Target, a death-on-curing family toxin of a type II toxin-antitoxin system from an unclassified Marivita (possibly a single domain): MRGIIWPDLSAILDDYAEYFDEIGQELQIARPEDLQAGFDRARTAFGYDESLDLASLAALLLDGVATRHALVDGNKRLALMCALTFLERNGAFFDAGDLALFQAVEGVVVGRITVEELATFLRANIVDPTGATISKLD

Starting design, an 89-residue minibinder: DLEEAIERYRELAEALLERRKGELNEEEIEVFKHMAKNMAGMLLLAVAALRDRNGGDDDDDDDDDREEDGILERHLRMLERRFRRYRRR

Folding the sequences together gives this model.
């Protein structure tokens, strides 16, 4: 079992707040406890089932942040940032078509795809720093 | 449109990589390429959000073009910040 590195939500929010400030807008967190709960969903699930892989955990993290509406604006972008940061901290990167992440985030938010379908999609498309598929490394 | 925004972003990100390539090892070059591609998803979500705020009206080309150019620059800066943090780990 590989050890899982969990990113720090406060560090992610600092980076995201800088991004919002650059567009002349204030990052407004309407429900900070709901945000934390959504962010913690994947770690909580891993505590109950340590067989969950990176793809499943990233999907749970993305869905947990995207669908709780904790921010006034920017919930989808924050959810993607959290999932990407989680993957990066664990040595993984998404490698698929340019529209794929956008379509996956949109799809899970509107209910077009399930969290399990998102996990399957991520599993097929994550690679290590050299570009090798993580699930098929020899 | 979304595909045009991605093409412009990719060109700018590739130019940025080419300027810095001599400072990077092979793994860092591949990581930069992956991070740039992943940030395209952030870019597209931002463009979609901007168009929703404008009420879905697409008949004012001048203002939309200026706002989308600003979005491209901001996402390139974000890419640089995130890549710099990755290198320091």
């Amino acid at each position: 079992m590989r050890g899982i590195i969990w990113p720090d939500l406060s560090a992610i929010l600092d980076d995201y707040a800088e991004y919002f400030d650059e567009i002349g807008q204030e990052l407004q967190i309407a429900r900070p406890e709901d945000l934390q709960a959504g962010f913690d969903r994947a770690r909580t699930a891993f505590g109950y089932d340590e067989s969950l892989d990176l793809a499943s955990l990233a999907a749970l993290l993305l869905d947990g942040v995207a669908t709780r509406h904790a921010l006034v604006d920017g919930n989808k972008r924050l959810a993607l940032m959290c999932a990407l940061t989680f993957l990066e901290r664990n040595g993984a990167f998404f490698d698929a078509g340019d529209l794929a992440l956008f379509q996956a985030v949109e799809g899970v938010v509107v209910g077009r795809i399930t969290v399990e379908e998102l996990a399957t999609f991520l599993r097929a498309n994550i690679v290590d720093p050299t570009g090798a598929t993580i699930s098929k490394l020899d | 449109d979304l595909e045009e925004a991605i093409e412009r972003y990719r060109e700018l990100a590739e130019a940025l990589l080419e300027r810095r390539k001599g400072e990077l090892n092979e793994e860092e070059i591949e990581v930069f390429k992956h991070m740039a591609k992943n940030m395209a998803g952030m870019l597209l979500l931002a463009v979609a959000a901007l168009r929703d705020r404008n009420g879905g009206d697409d008949d004012d080309d001048d203002d939309d073009d200026r706002e989308e150019d600003g979005i491209l620059e901001r996402h390139l800066r974000m890419l640089e910040r995130r890549f710099r943090r990755y290198r320091r780990r």

The binder's second helix lay across the target's nonpolar Leu80, Phe93, Leu99 and Phe102, with basic Lys76 and Arg77 and acidic Asp95 and Asp98 nearby. Its third helix faced the target's Tyr19 and an acidic stripe of Asp15, Glu18 and Glu22. All structures and binding effects were computed, not measured. Each step modified the template, the best design up to that point.

## Step 1: Position 86

Engineered into the template, tryptophan in place of Tyr86 preserved predicted binding. Both rings rested against the target's Phe93, and the larger one found no additional partner. The template was kept.

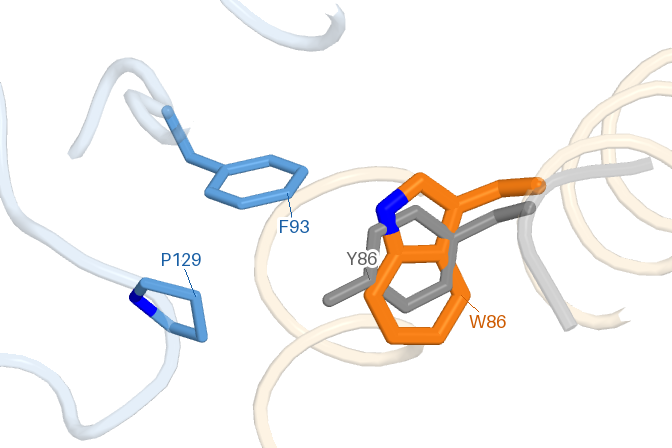
Tryptophan in place of Tyr86 near the target's Phe93 and Pro129, with the old side chain gray, the new one orange and target residues blue. In every panel, a dashed line is a polar contact in that particular model; only those that persist from model to model count as bonds in the text.

## Step 2: Position 78

Predicted binding with leucine in place of Met78 was about equal to the template's. Leucine covered the same target residues, Tyr19 and Met81, suggesting that either nonpolar shape suited this patch. Methionine stayed.

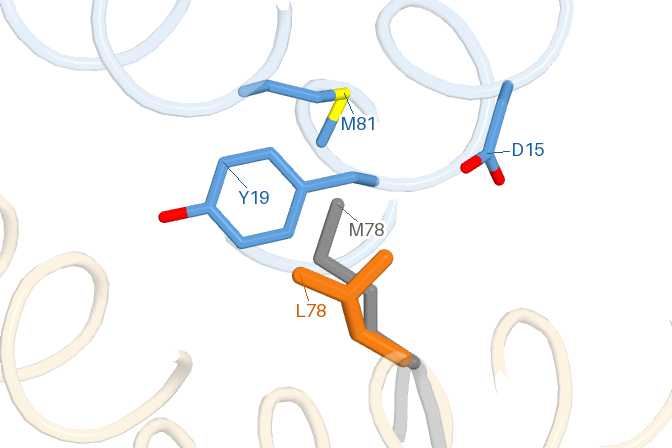
Leucine in place of Met78, with the target's Asp15, Tyr19 and Met81.

## Step 3: Positions 42, 81 and 89

The binder was modified through tryptophan in place of Met42, asparagine in place of Arg81 and aspartate in place of Arg89, and its predicted affinity fell sharply. Tryptophan extended to the target's Tyr16 and Tyr19, and aspartate paired with the target's Arg89. Asparagine, however, gave up arginine's salt bridges to the acidic stripe, and the binder's His75 lost its hydrogen bond to the target's Tyr19. Lost charge pairing or crowding by tryptophan could have been responsible. All three were discarded.

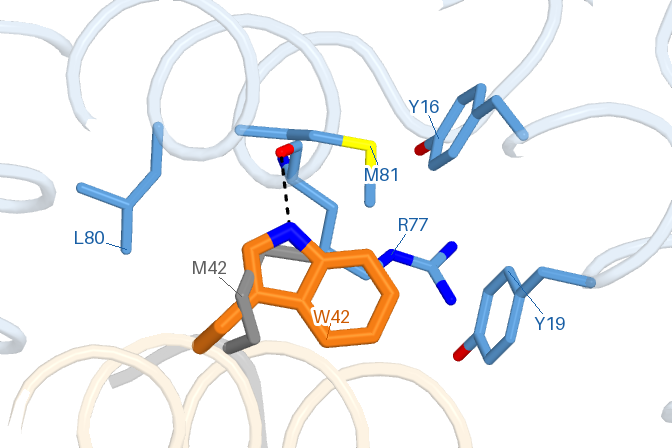
Tryptophan in place of Met42 among the target's Tyr16, Tyr19, Arg77, Leu80 and Met81.

## Step 4: Positions 40, 81 and 89

With serine in place of Ala40, threonine in place of Arg81 and lysine in place of Arg89, predicted binding weakened. Serine, like alanine, only grazed the target's Asp98, and lysine had no lasting partner. Short, neutral threonine left the acidic stripe entirely, the likeliest cause of the decline. The template stood.

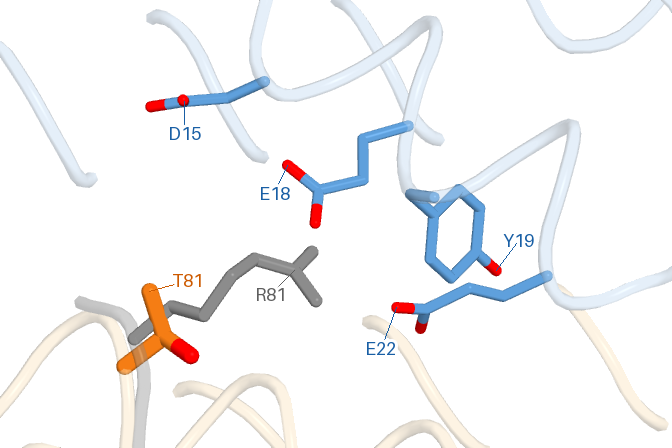
Threonine in place of Arg81, with the target's Asp15, Glu18, Tyr19 and Glu22.

## Step 5: Positions 31, 44 and 82

Modelled binding strength with phenylalanine in place of Val31, tyrosine in place of Leu44 and threonine in place of Arg82 was far below the template's. The binder shifted on the target. Phenylalanine met the target's Glu88 instead of Phe93 and Pro129, while tyrosine added the target's Asp98 to leucine's partners. Threonine lost arginine's links to the target's Asp15, Thr85 and Glu88. No single change could be blamed, and none was kept.

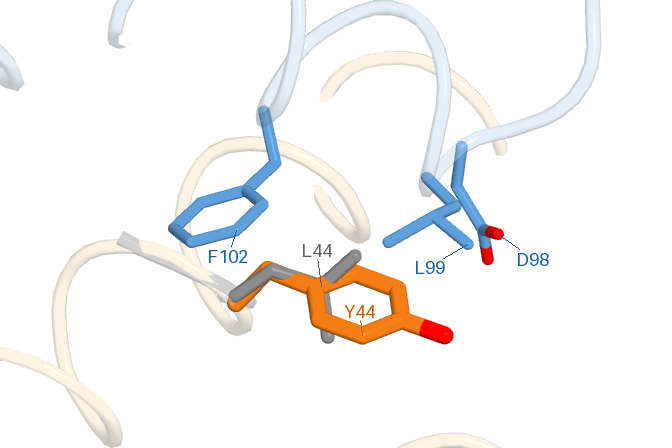
Tyrosine in place of Leu44 beside the target's Asp98, Leu99 and Phe102.

## Step 6: Position 74

Alanine in place of Arg74 improved predicted binding. Arginine had lain against the target's Glu22 and Ile23 without forming a salt bridge; alanine touched Tyr19 and Glu22. The binder's Ile71 now reached the target's Ile23, and its Ala46 the target's Arg77. Removing a bulky side chain may have let the helices settle closer, although the binder's Arg77 and Arg82 each lost a salt bridge. This design became the template.

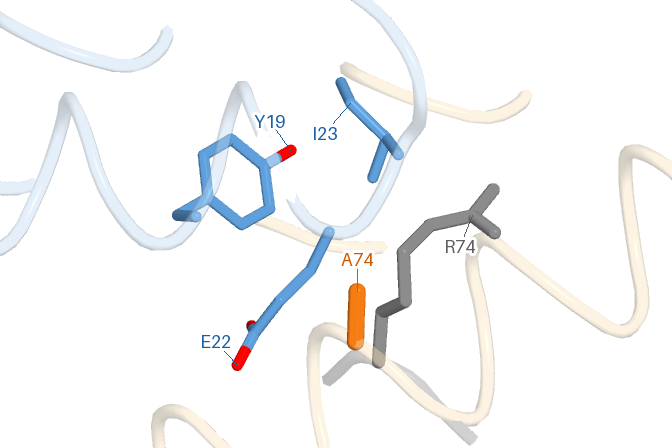
Alanine in place of Arg74 near the target's Tyr19, Glu22 and Ile23.

## Step 7: Positions 42, 46 and 81

Introduced together, glutamate in place of Met42, proline in place of Ala46 and leucine in place of Arg81 greatly loosened predicted binding. Of methionine's target partners, Arg77, Leu80 and Met81, glutamate retained only Leu80. Proline still touched the target's Arg77 but may have strained the helix, and leucine met the target's Asp15 with no charge to offer. Each was a plausible liability, and all were dropped.

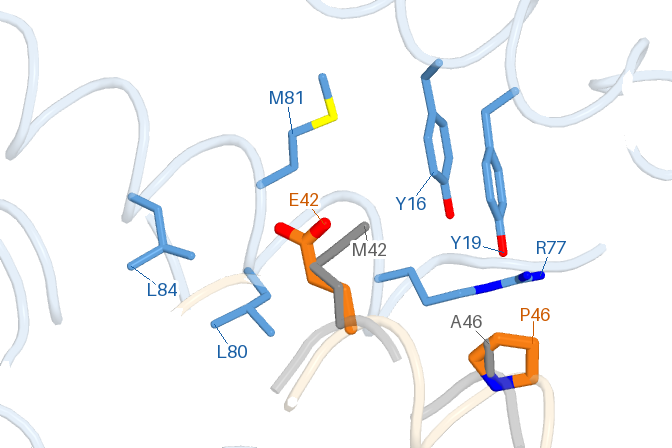
Glutamate in place of Met42 and proline in place of Ala46, with the target's Tyr19, Arg77, Leu80 and Met81.

## Step 8: Positions 3, 45 and 81

The variant with tyrosine in place of Glu3, glutamate in place of Leu45 and asparagine in place of Arg81 was expected to bind less well than the template. Position 3 remained out of contact. Glutamate formed salt bridges with the target's Lys76 and Arg77 but abandoned Leu80, Val105 and Glu106. Asparagine offered only a hydrogen bond to the target's Glu18. The new polar links apparently could not repay the lost nonpolar packing and arginine's salt bridges, and the template stood.

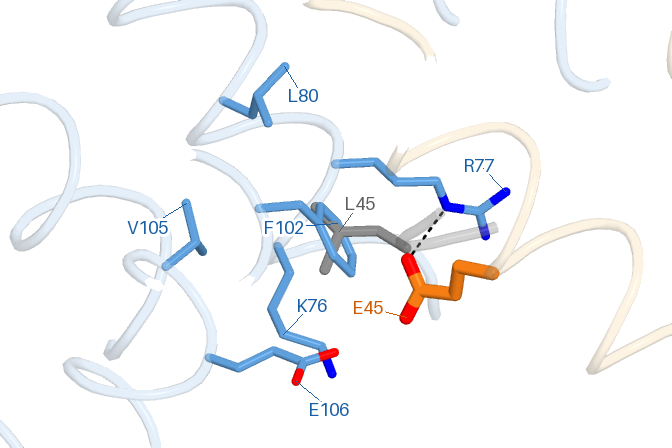
Glutamate in place of Leu45 among the target's Lys76, Arg77, Leu80, Phe102 and Val105.

## Step 9: Positions 6, 62 and 77

The binder received alanine in place of Ile6, glutamate in place of Asp62 and alanine in place of Arg77, and its predicted affinity held steady. Position 6 lost touch with the target's Asp98, position 62 remained unengaged, and position 77 drew back from the target's Glu22. These contacts seemed peripheral. Nothing was carried forward.

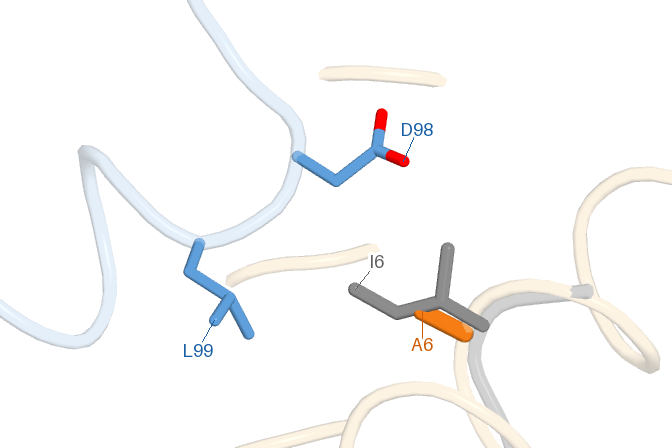
Alanine in place of Ile6 near the target's Asp98 and Leu99.

## Step 10: Position 75

With glutamate in place of His75, computed binding stayed level. Like histidine, glutamate lay against the target's Tyr19 and hydrogen-bonded to it, so the polar link may have mattered more than the ring. Histidine stayed.

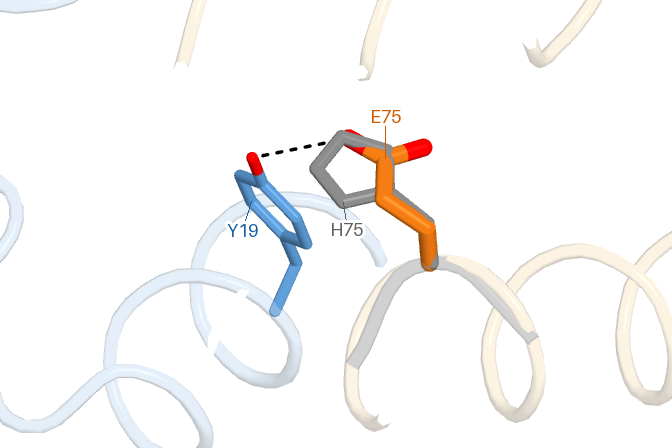
Glutamate in place of His75 beside the target's Tyr19.

## Step 11: Position 77

Predicted binding strength with alanine in place of Arg77, now alone, matched the template's. This arginine had rested on the target's Glu22 without a salt bridge since step 6, which may explain why shortening it cost so little. The template was unchanged.

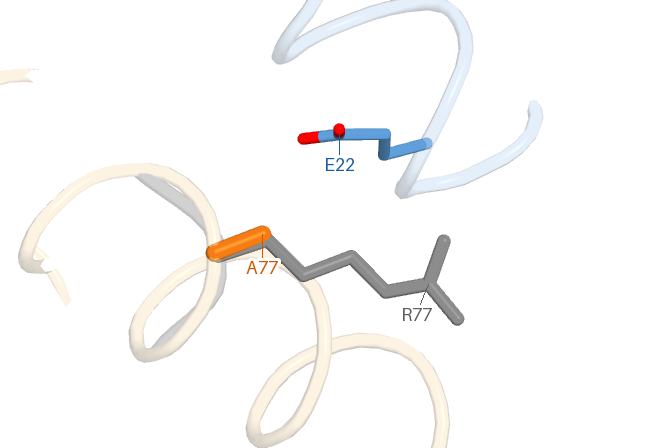
Alanine in place of the binder's Arg77 near the target's Glu22.

## Step 12: Position 30

Arginine in place of Glu30 had no clear effect on predicted binding. Glutamate had just brushed the target's Pro129; arginine hydrogen-bonded to its backbone and lay against neighboring Thr130. Such contacts at the rim may have been too exposed to help, and glutamate was retained.

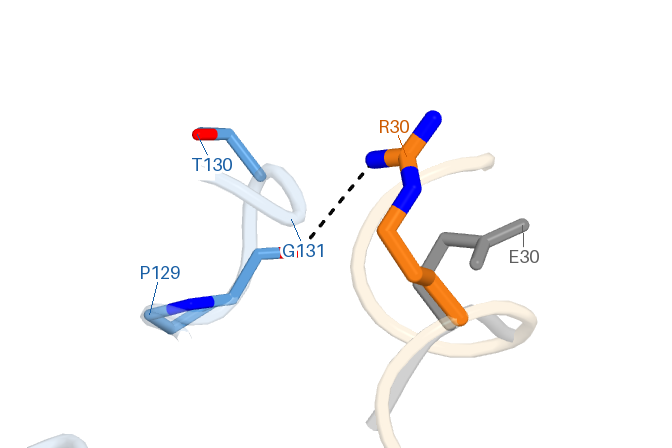
Arginine in place of Glu30 by the target's Pro129, Thr130 and Gly131.

## Step 13: Positions 6, 46 and 53

Built into the template, alanine in place of Ile6, lysine in place of Ala46 and lysine in place of Arg53 preserved predicted binding. Position 6 still touched the target's Asp98, while position 53 lost a faint contact with the target's Gln25. Lys46 brought a positive charge close to the target's Arg77, and the contacts did not explain why this was tolerated. None was adopted.

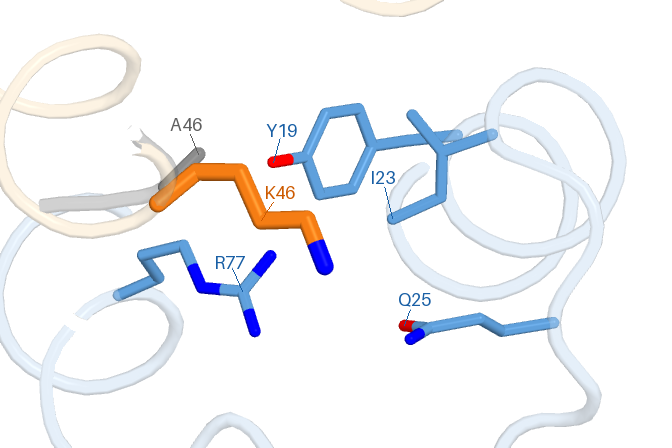
Lysine in place of Ala46, with the target's Tyr19, Ile23, Gln25 and Arg77.

## Step 14: Positions 34, 41 and 44

The variant with methionine in place of His34, alanine in place of Gly41 and arginine in place of Leu44 was expected to bind better than the template. Methionine kept the target's Phe93 and Val127 and added Asp95. Where glycine had only skimmed the target's Leu80, helix-favoring alanine met Asp98 and Leu101. Arginine retained leucine's packing against the target's Leu99 and Phe102 while forming a salt bridge with Asp98, suiting a place where nonpolar surface adjoined an acid. Their individual shares were unknown, and all three entered the template.

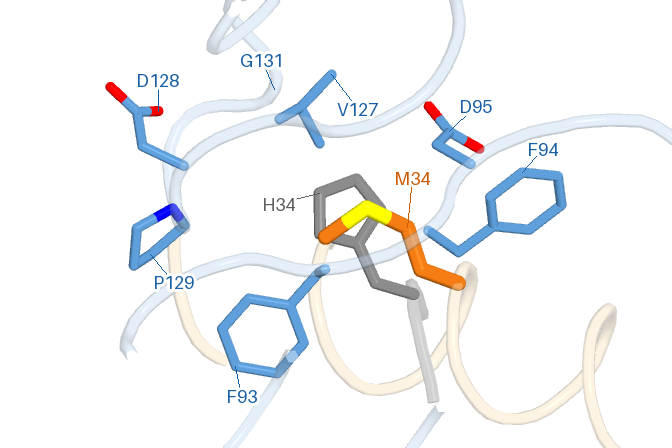
Methionine in place of His34 near the target's Phe93, Asp95 and Val127.

## Step 15: Position 89

The binder was altered through glutamine in place of Arg89, and its modelled affinity held steady. Glutamine removed a like-charge encounter with the target's Arg89, but any repulsion at this chain end was probably weak. Arginine stayed.

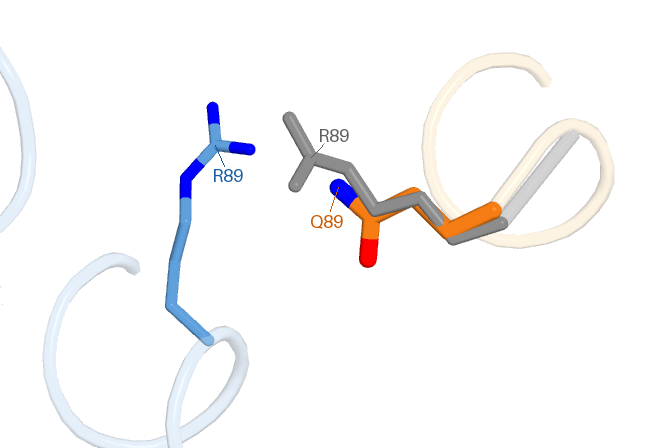
Glutamine in place of the binder's Arg89 near the target's Arg89.

## Step 16: Position 38

With glycine in place of Asn38, predicted binding was essentially unchanged. Asparagine had packed against the target's Leu84 and hydrogen-bonded to the backbone of Phe94; glycine made only glancing contacts. A new salt bridge between the binder's Arg53 and the target's Asp73 may have compensated. Asparagine was retained.

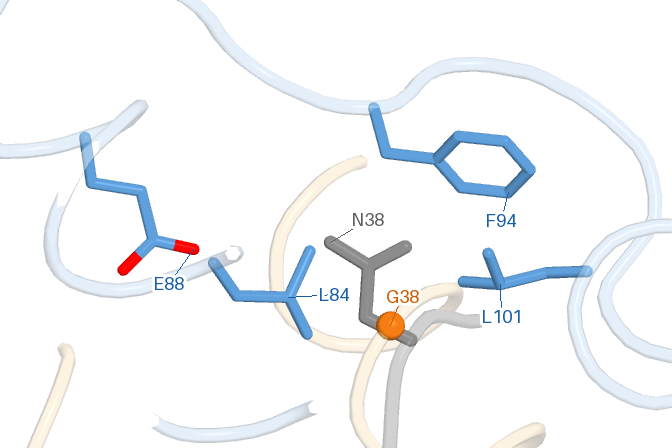
Glycine in place of Asn38, with the target's Leu84, Glu88, Phe94 and Leu101.

## What the predictions favored

The best design came from step 14 and carried Met34, Ala41, Arg44 and Ala74. It was predicted to bind far better than the starting design, with a confidently modelled interface.

Final design: DLEEAIERYRELAEALLERRKGELNEEEIEVFKMMAKNMAAMLRLAVAALRDRNGGDDDDDDDDDREEDGILEAHLRMLERRFRRYRRR

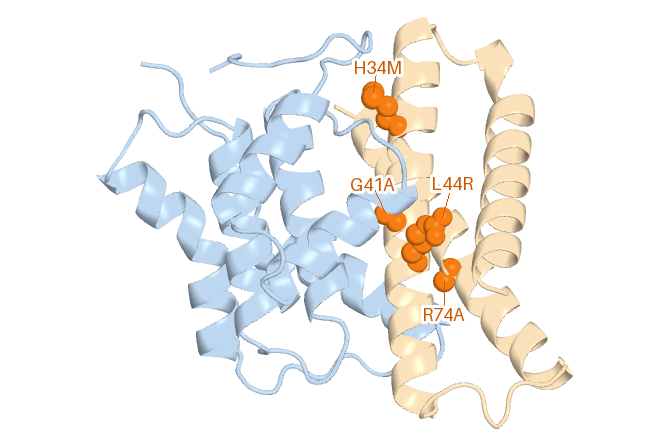
The final complex, with the target pale blue, the binder pale orange and side chains that differ from the start as orange spheres.

The predictions favored a nonpolar center, with the binder's Met42 and Leu45 around the target's Leu80 and methionine or leucine at position 78 against the target's Tyr19 and Met81. A small residue at position 74 was the only gain traced to a single change. Met34, Ala41 and Arg44 were favored as a set, combining close packing with a charge for the target's Asp98. Position 75 accepted either hydrogen-bonding partner tried for the target's Tyr19.

Position 81 appeared to need a long, positive side chain for the acidic stripe: every variant lacking arginine there fared worse, though always alongside other changes. With the same caveat, the predictions argued against acids at positions 42 and 45, tryptophan at 42, proline at 46, and aromatics at 31 and 44 combined with loss of Arg82. Changes confined to the rim, at positions 30, 77, 86 and 89, offered little.